# Design review of a minibinder against a Dacrymycetaceae glyoxalase-domain protein

The target is a glyoxalase/fosfomycin resistance/dioxygenase domain-containing protein from Dacrymycetaceae.

Target sequence: MSTLVVYLPCNDVEATCKWYSDVLGFKSDPKMHYPGMFEHIYLDGPDARSSRTQFMLRSYPRAEKGETVPPGTKPPPQKLFFDITDKAKGKETVDERYQQIKARMESGLTVDLKDPPKDEVGAGYRSFELLDPNGHELAFFVWL

Starting binder sequence: MNTPEMREFMRKVLLDRAEGDEAMAEKALRAMDIADKELGPNYTVIFIFDENGKLVDAVLKPN

In silico complex, binder last:
């Protein structure tokens, strides 16, 4: 199975990397690291090569090209989907993930966490959503 | 890429991930150049790795 890795634009690469680590448990790949400008992060397994969930984070805007944006301008938003279906646990897998994130919010982390998981009966999944610090939408779901 | 130094860093990394396949590394680097320079913020790159972790493709995706 091929692994797809998105090149994700971020206002602050270091802050984004920390947010993904603190909120979602991502780890940084020390082999693909350029401070302030680029990070490679992964969720699963002992290293990036064995992980199926990975991102490459890049800075936005790109100052080396003379580019500027008004202060506070977010990068073009991406929507990322995480299929976390676990046949052994059933749909409660997505509820567990939601509660983990909510607990981290209550410990002081800033998270734009949307409504609790609910079934989309006509479409056949159960899901919840949140925004990362750049305005990228992260949707966690399980098939029903 | 942001700087010449970062671009050279990425070239070396992509070549290593492509297991020495210079044409593949150059294709991936060119896709990043296009996304960063030619097409602006409206595109991103998707890097494709096979099940052994080898870089085998890089494609441009509209945001």
């Amino acid at each position: 199975m091929s692994t797809l890795v998105v090149y994700l634009p971020c206002n602050d690469v270091e802050a984004t990397c920390k947010w993904y680590s603190d909120v979602l448990g991502f780890k940084s790949d020390p082999k693909m690291h350029y401070p302030g400008m680029f990070e490679h992060i992964y969720l699963d397994g002992p290293d990036a090569r064995s992980s199926r969930t990975q991102f490459m984070l890049r800075s936005y805007p790109r100052a080396e090209k003379g580019e500027t944006v008004p202060p506070g301008t977010k990068p073009p938003p991406q929507k990322l989907f995480f299929d976390i279906t676990d046949k052994a646990k059933g749909k409660e897998t997505v509820d567990e993930r939601y509660q983990q994130i909510k607990a981290r919010m209550e410990s002081g982390l800033t998270v734009d966490l949307k409504d609790p998981p609910k079934d989309e009966v006509g479409a056949g999944y159960r899901s919840f959503e949140l925004l990362d610090p750049n305005g990228h939408e992260l949707a966690f779901f399980v098939w029903l | 890429m942001n700087t010449p130094e970062m671009r050279e860093f990425m070239r070396k990394v992509l070549l290593d991930r492509a297991e020495g396949d210079e044409a593949m590394a150059e294709k991936a680097l060119r896709a990043m150049d296009i996304a960063d320079k030619e097409l602006g913020p409206n595109y991103t790159v998707i890097f494709i790795f096979d099940e052994n972790g080898k870089l085998v493709d890089a494609v441009l995706k509209p945001n």

All structures and outcomes here are computed predictions, untested by experiment.

Variant 1. A quick pass on swapping the binder's glutamate 5 to valine, methionine 6 to alanine and arginine 17 to glycine predicts weaker binding. The variant cannot be placed reliably on the target, so its contacts are unknown. All three swaps lie in the first helix, where Met6 rests against the target's Tyr34, Met37 and Phe38. Alanine is probably too small to cover that hydrophobic patch. The starting sequence remains the working design.

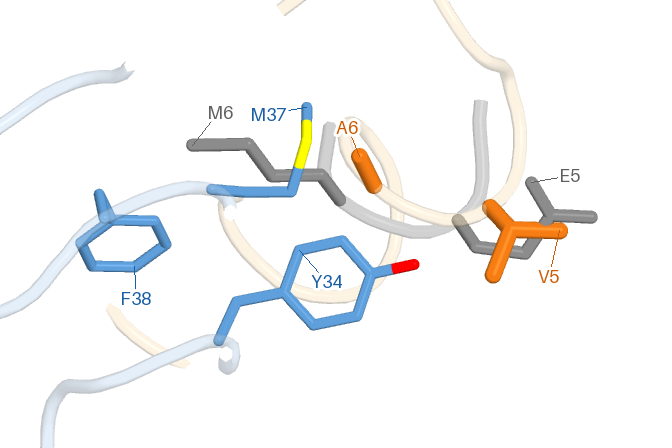
Binder methionine 6 to alanine and glutamate 5 to valine, with old side chains gray, new ones orange, and target Tyr34, Met37 and Phe38 blue. Here and below, any dashes link polar atoms that lie close in one sampled model; only those that persist from model to model count as bonds in the text.

Variant 2. As for methionine 32 to leucine, aspartate 36 to serine, proline 41 to isoleucine and threonine 44 to alanine, this binder is predicted to bind more loosely. No dependable pose emerges. In the working design, Asp36 on the second helix hydrogen-bonds to target Tyr7 and forms salt bridges with target Arg58 and Arg62. Losing its charge is a plausible cause, though the other three positions also touch the target. The swaps are dropped.

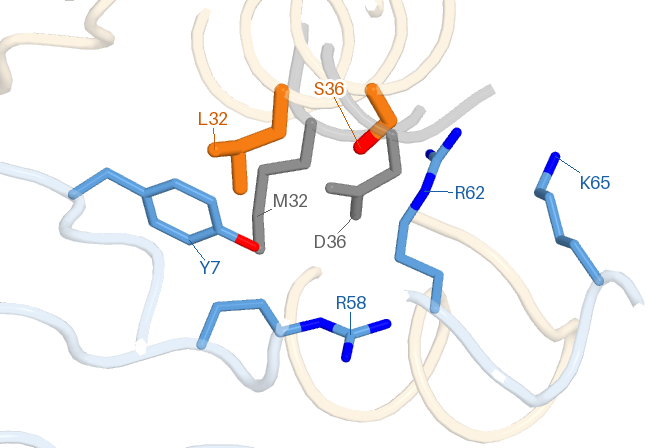
Binder aspartate 36 to serine and methionine 32 to leucine, with target Tyr7, Arg58, Arg62 and Lys65.

Variant 3. Once methionine 6 to phenylalanine, valine 45 to leucine and isoleucine 48 to valine are in place, the binder is predicted to bind far more tightly. Phe6 keeps the contacts with target Tyr34, Met37 and Phe38 and also reaches Arg58, suggesting that a ring fills this patch better. Binder Asn2 gains a hydrogen bond to the same arginine. On the binder's strand, Leu45 and Val48 retain their respective target partners, Tyr7 and Leu4. No swap can be credited alone, and all three enter the working design.

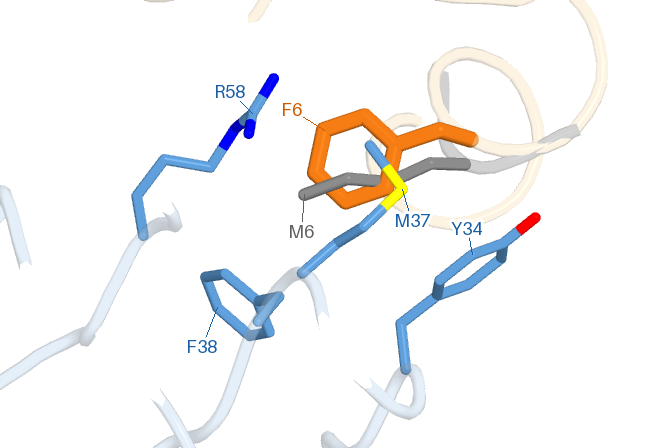
Binder methionine 6 to phenylalanine, with target Tyr34, Met37, Phe38 and Arg58.

Variant 4. With valine 13 to proline, glutamate 51 to aspartate and glycine 53 to phenylalanine introduced, the binder's predicted affinity falls. In the loop after the strand, Asp51 keeps a hydrogen bond to the backbone of target Met1, and Phe53 lies against target Ala48, Arg49 and Gln54. However, binder Phe9 loses target Met32 and Phe38. Proline cannot donate a backbone hydrogen bond and may distort the first helix, which carries Phe9. The working design stands.

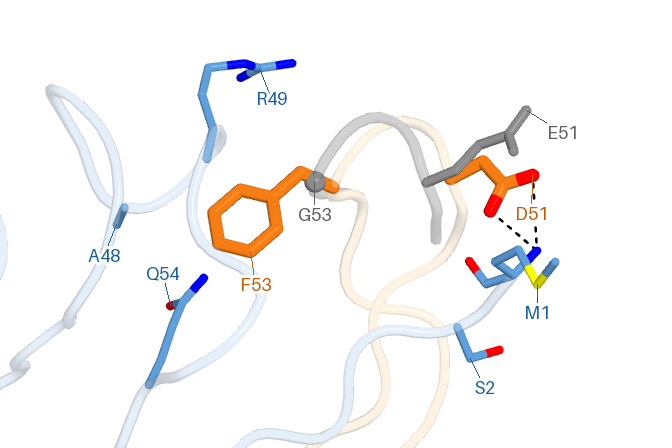
Binder glycine 53 to phenylalanine and glutamate 51 to aspartate, with target Met1, Ala48, Arg49 and Gln54.

Variant 5. A quick pass on methionine 1 to arginine, phenylalanine 6 to tryptophan, aspartate 36 to asparagine and leucine 45 to glycine predicts much weaker binding. Asn36 still hydrogen-bonds to target Tyr7 but, being neutral, forfeits the salt bridges. Gly45 keeps its backbone pairing with that tyrosine but has no side chain to lay against it, and Trp6 loses target Phe38 and Arg58. Any of these losses could matter, and nothing is kept.

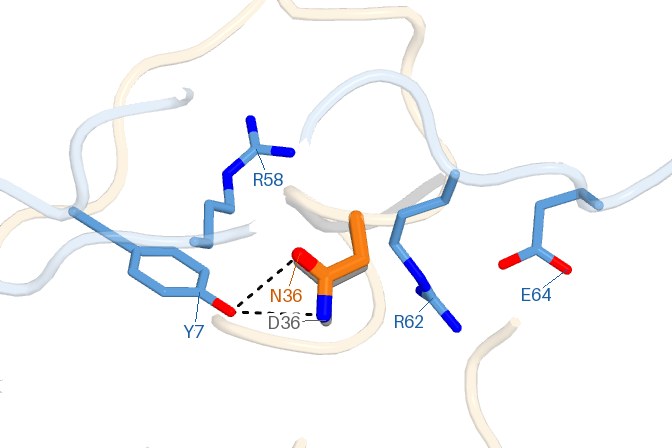
Binder aspartate 36 to asparagine, with target Tyr7, Arg58, Arg62 and Glu64.

Variant 6. As for asparagine 2 to serine, phenylalanine 9 to tryptophan, valine 13 to methionine and proline 41 to lysine, this binder is predicted to bind more tightly. The contacts offer no clear reason. Ser2 preserves the hydrogen bond to target Arg58, Trp9 still meets target Met32, His33, Tyr34 and Phe38, and Met13 stays on target Met32, while Lys41 only grazes target Pro76. The larger helix side chains may cover the same surface more fully. All four swaps join the working design.

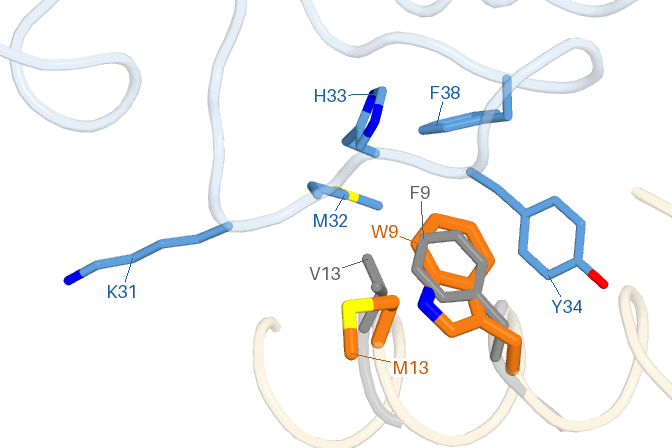
Binder phenylalanine 9 to tryptophan and valine 13 to methionine, with target Met32, His33, Tyr34 and Phe38.

Variant 7. Once arginine 17 to glutamate, aspartate 36 to glutamate and phenylalanine 49 to isoleucine are in place, the binder is expected to bind about as before. Glu36 holds target Tyr7 and Arg58 and adds salt bridges to Arg62 and Lys65. Position 17 trades one like-charged target neighbour, Arg49, for another, Asp29. On the strand, Ile49 loses contact with target Val5 and Met56. Gains and losses may cancel, and the working design is unchanged.

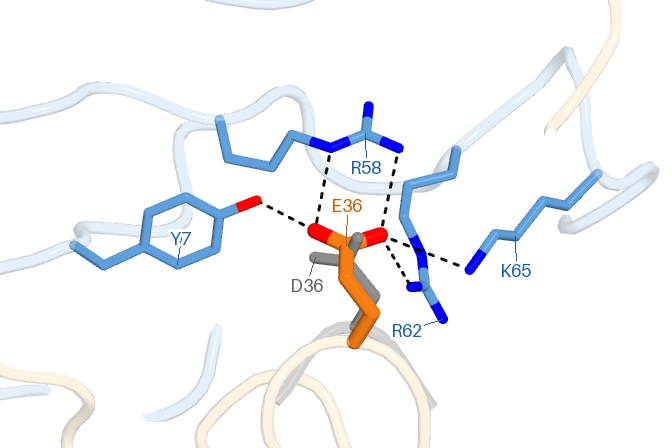
Binder aspartate 36 to glutamate, with target Tyr7, Arg58, Arg62 and Lys65.

Variant 8. With methionine 1 to tyrosine, alanine 35 to leucine, aspartate 36 to glutamate and valine 48 to alanine introduced, computed affinity falls. This time Glu36 keeps the salt bridge to target Arg58 but loses Tyr7, and Ala48 scarcely reaches target Leu4. Since glutamate is tolerated in variant 7, crowding by the neighbouring Leu35 or thinner strand packing seems a likelier cause. The swaps are set aside.

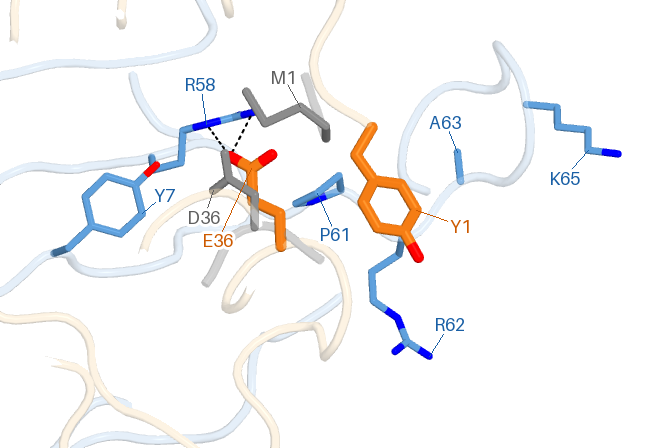
Binder aspartate 36 to glutamate and methionine 1 to tyrosine, with target Tyr7, Arg58, Arg62, Ala63 and Lys65.

Variant 9. A quick pass on serine 2 to alanine, tryptophan 9 to phenylalanine and leucine 45 to valine predicts weaker binding. Ala2 lacks the hydroxyl to hydrogen-bond with target Arg58. Phe9 and Val45, both starting residues, keep the same partners, but binder Ala35 and Leu39 lose target Tyr7 and Tyr60 respectively. The missing bond or a shift in how the second helix sits could be responsible. The working design stays.

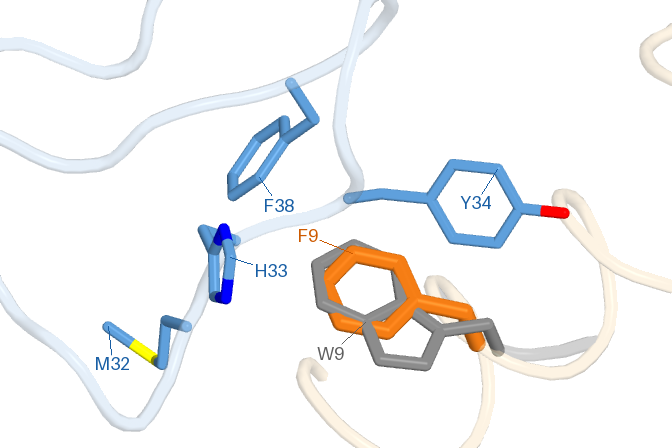
Binder tryptophan 9 to phenylalanine, with target Met32, His33, Tyr34 and Phe38.

Variant 10. As for serine 2 to glutamine, tryptophan 9 to threonine and aspartate 36 to glutamine, this binder is predicted to bind far more loosely. Of the broad patch under Trp9, the small Thr9 reaches only target Tyr34. Target Arg58 loses both its hydrogen bond from position 2 and its salt bridge from position 36. A new bond from Gln36 to the backbone of target Ser59 apparently cannot compensate. None of the swaps is retained.

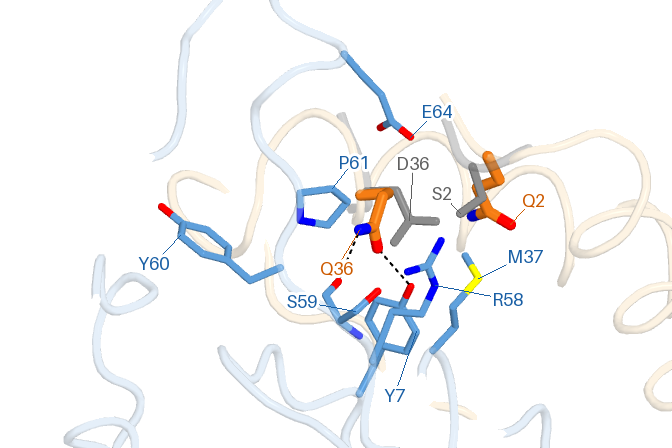
Binder aspartate 36 to glutamine and serine 2 to glutamine, with target Tyr7, Arg58, Ser59, Pro61 and Glu64.

Variant 11. Once methionine 32 to arginine, leucine 39 to serine and phenylalanine 49 to serine are in place, the binder's modelled binding is about the same. Arg32 still lies against target Tyr7, though its charge sits near target Arg58. In the loop, Ser39 keeps target Tyr60 and adds a hydrogen bond to Arg62. Ser49 gives up target Val5 and Met56 but retains the backbone bond to Thr3, suggesting that the ring is dispensable here. The working design is unchanged.

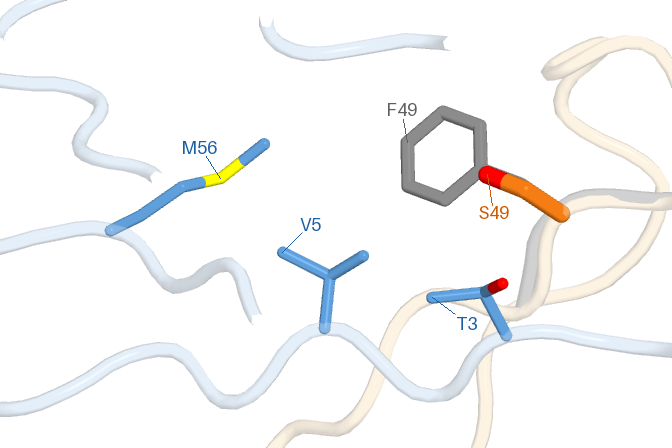
Binder phenylalanine 49 to serine, with target Thr3, Val5 and Met56.

Variant 12. With tryptophan 9 to phenylalanine, aspartate 16 to glutamate, arginine 17 to glutamate and phenylalanine 49 to tyrosine introduced, predicted affinity holds roughly steady. Phe9 loses target Met32, but Glu17 picks it up and ends the like-charge pairing with target Arg49. Glu16 makes no lasting contact, and Tyr49 keeps target Thr3 and Val5 while losing Met56. Phenylalanine thus seems adequate at position 9 in some settings. These swaps are not carried forward.

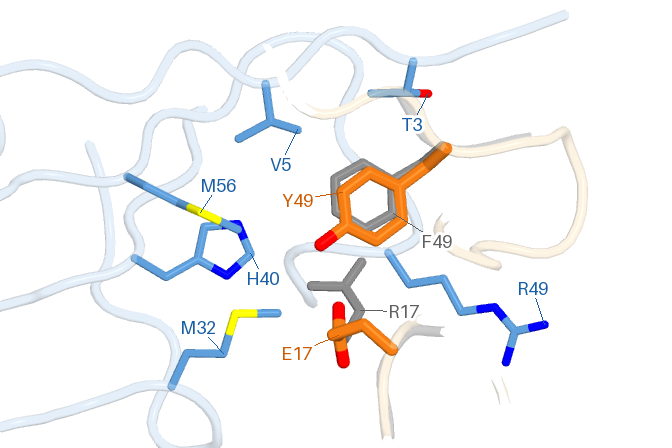
Binder phenylalanine 49 to tyrosine and arginine 17 to glutamate, with target Thr3, Val5, Met32, Arg49 and Met56.

Variant 13. A quick pass on lysine 37 to isoleucine, isoleucine 46 to glutamate, glutamate 51 to phenylalanine and asparagine 63 to aspartate predicts much weaker binding. Strand position 46 moves from target Leu4 to Val6, and setting a carboxylate against such nonpolar surface probably carries a desolvation cost. Phe51 touches target Met1 but loses the hydrogen bond to its backbone. Binder positions 37 and 63 have little or no contact before or after. The working design stands.

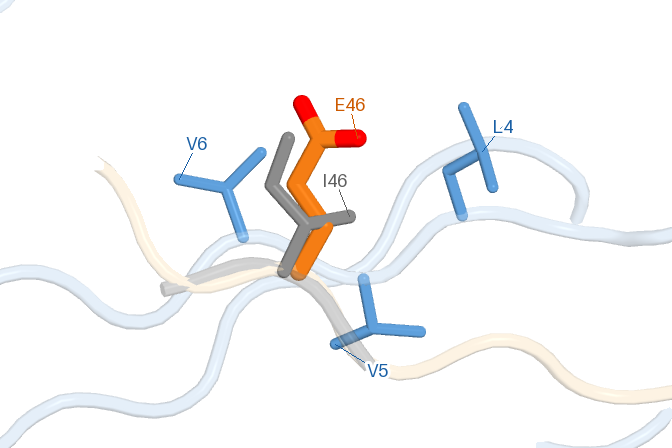
Binder isoleucine 46 to glutamate, with target Leu4, Val5 and Val6.

Variant 14. As for methionine 1 to aspartate, arginine 17 to glycine, glycine 40 to lysine and valine 48 to asparagine, this binder is expected to bind far more loosely. Asn48 still touches target Leu4, but a polar amide is likely a poor match for it. The other positions are peripheral, so contacts explain little more. Adding glycine to a helix and removing it from a loop might also unsettle the binder's fold. The swaps are dropped.

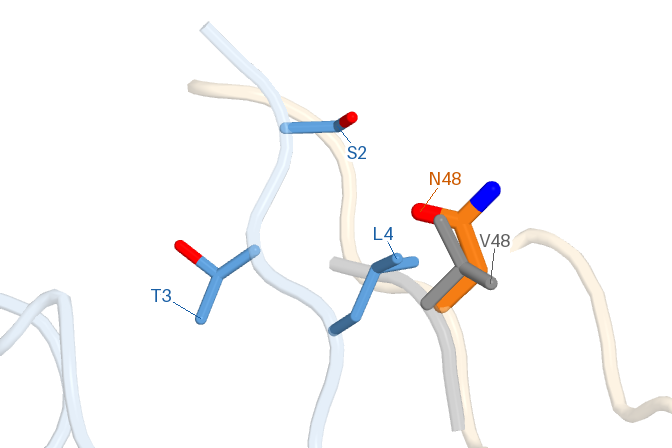
Binder valine 48 to asparagine, with target Ser2, Thr3 and Leu4.

Variant 15. Once arginine 17 to tryptophan, methionine 32 to arginine, leucine 45 to lysine and glutamate 51 to alanine are in place, the binder is predicted to bind far more loosely. Its placement is too uncertain to read contacts from. In the working design, binder Met32 and Leu45 both lean on target Tyr7. Arg32 is tolerated in variant 11, so adding another positive charge with Lys45 is one suspect, though the other swaps cannot be cleared. Nothing is kept.

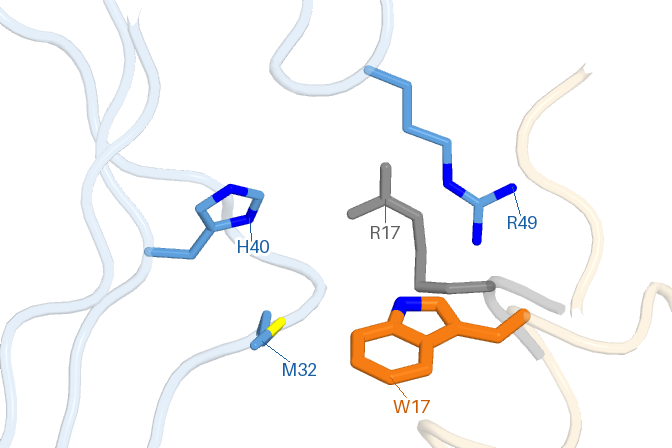
Binder arginine 17 to tryptophan, with target Met32, His40 and Arg49.

Variant 16. With threonine 3 to tyrosine, phenylalanine 6 to glutamate and aspartate 36 to threonine introduced, computed affinity falls sharply. Glu6 forms a salt bridge with target Arg58 but abandons Tyr34 and Phe38. Thr36 keeps only the hydrogen bond to target Tyr7, and Tyr3 loses target Glu64. Pairing the arginine from a new position apparently does not make up for these losses. The working design stays.

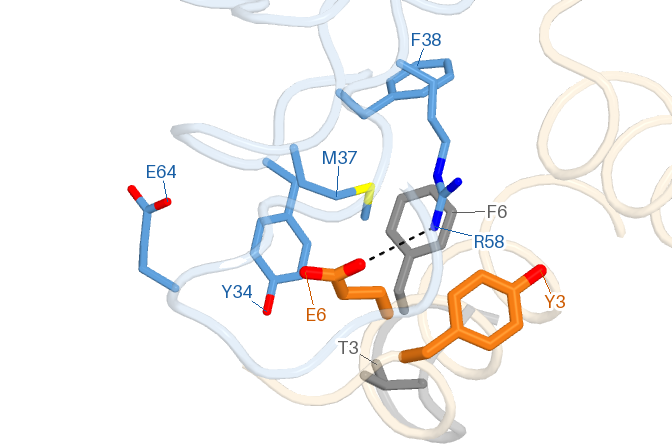
Binder phenylalanine 6 to glutamate and threonine 3 to tyrosine, with target Tyr34, Met37, Phe38, Arg58 and Glu64.

Variant 17. A quick pass on methionine 1 to serine, aspartate 36 to leucine, valine 48 to alanine and phenylalanine 49 to tyrosine predicts much weaker binding. There is no trustworthy bound structure to inspect. Leucine cannot reproduce Asp36's polar bonds to target Tyr7 and Arg58, and alanine offers target Leu4 less surface. Both are likelier causes than Tyr49, which is tolerated in variant 12. The swaps are set aside.

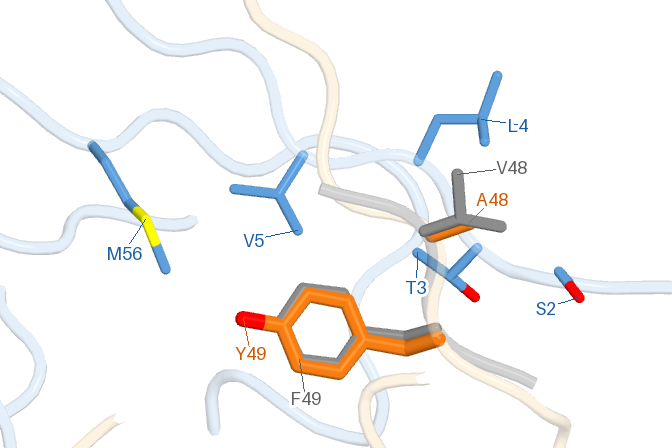
Binder phenylalanine 49 to tyrosine and valine 48 to alanine, with target Thr3, Leu4, Val5 and Met56.

Variant 18. As for methionine 32 to tyrosine, leucine 39 to arginine and phenylalanine 49 to serine, this binder is predicted to bind more loosely. Ser49 sheds the same contacts as in the neutral variant 11, which points toward the other swaps. Arg39 gains a salt bridge with target Glu67 but approaches the like-charged Arg62. Tyr32 lies on target Tyr7 while binder Ala35 and Asp36 lose their packing there, perhaps crowded out. The working design is unchanged.

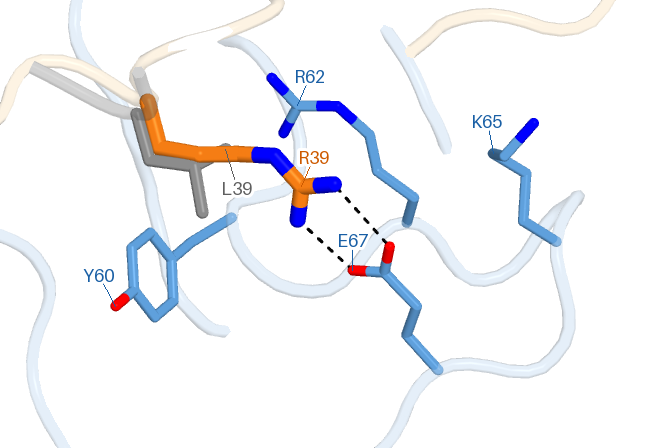
Binder leucine 39 to arginine, with target Tyr60, Arg62, Lys65 and Glu67.

The best design overall is variant 6, which includes the swaps of variant 3 and is predicted to bind far more tightly than the start.

Final binder sequence: MSTPEFREWMRKMLLDRAEGDEAMAEKALRAMDIADKELGKNYTLIFVFDENGKLVDAVLKPN

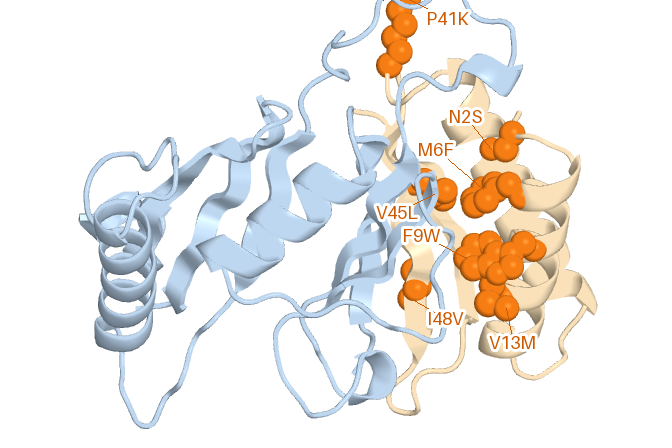
The final complex, with the target pale blue, the binder pale orange and side chains that differ from the start as orange spheres.

Every variant combines swaps, so the preferences of single positions are inferences. The predictions favor a binder strand whose positions 45, 47 and 49 pair through the backbone with target Tyr7, Val5 and Thr3. Its side chains are best kept hydrophobic, with Leu45 and the unvaried Phe47 against target Tyr7, and Ile46 and Val48 against target Leu4. Position 49 is more forgiving.

On the first helix, they favor phenylalanine at 6 and tryptophan, or sometimes phenylalanine, at 9. Backed by Met10 and Met13, these rings cover the target's Met32, His33, Tyr34, Met37 and Phe38. On the second helix, they favor an acid at 36, which can engage target Tyr7 and Arg58 together, with a small polar residue at binder position 2 also bonding to that arginine.

The predictions argue against neutral residues at 36, small or charged replacements for the helix rings, and proline or glycine within the first helix. They also disfavor polar, charged or very small side chains on the strand at 45, 46 and 48. New salt bridges elsewhere do not appear to repay the loss of these central contacts.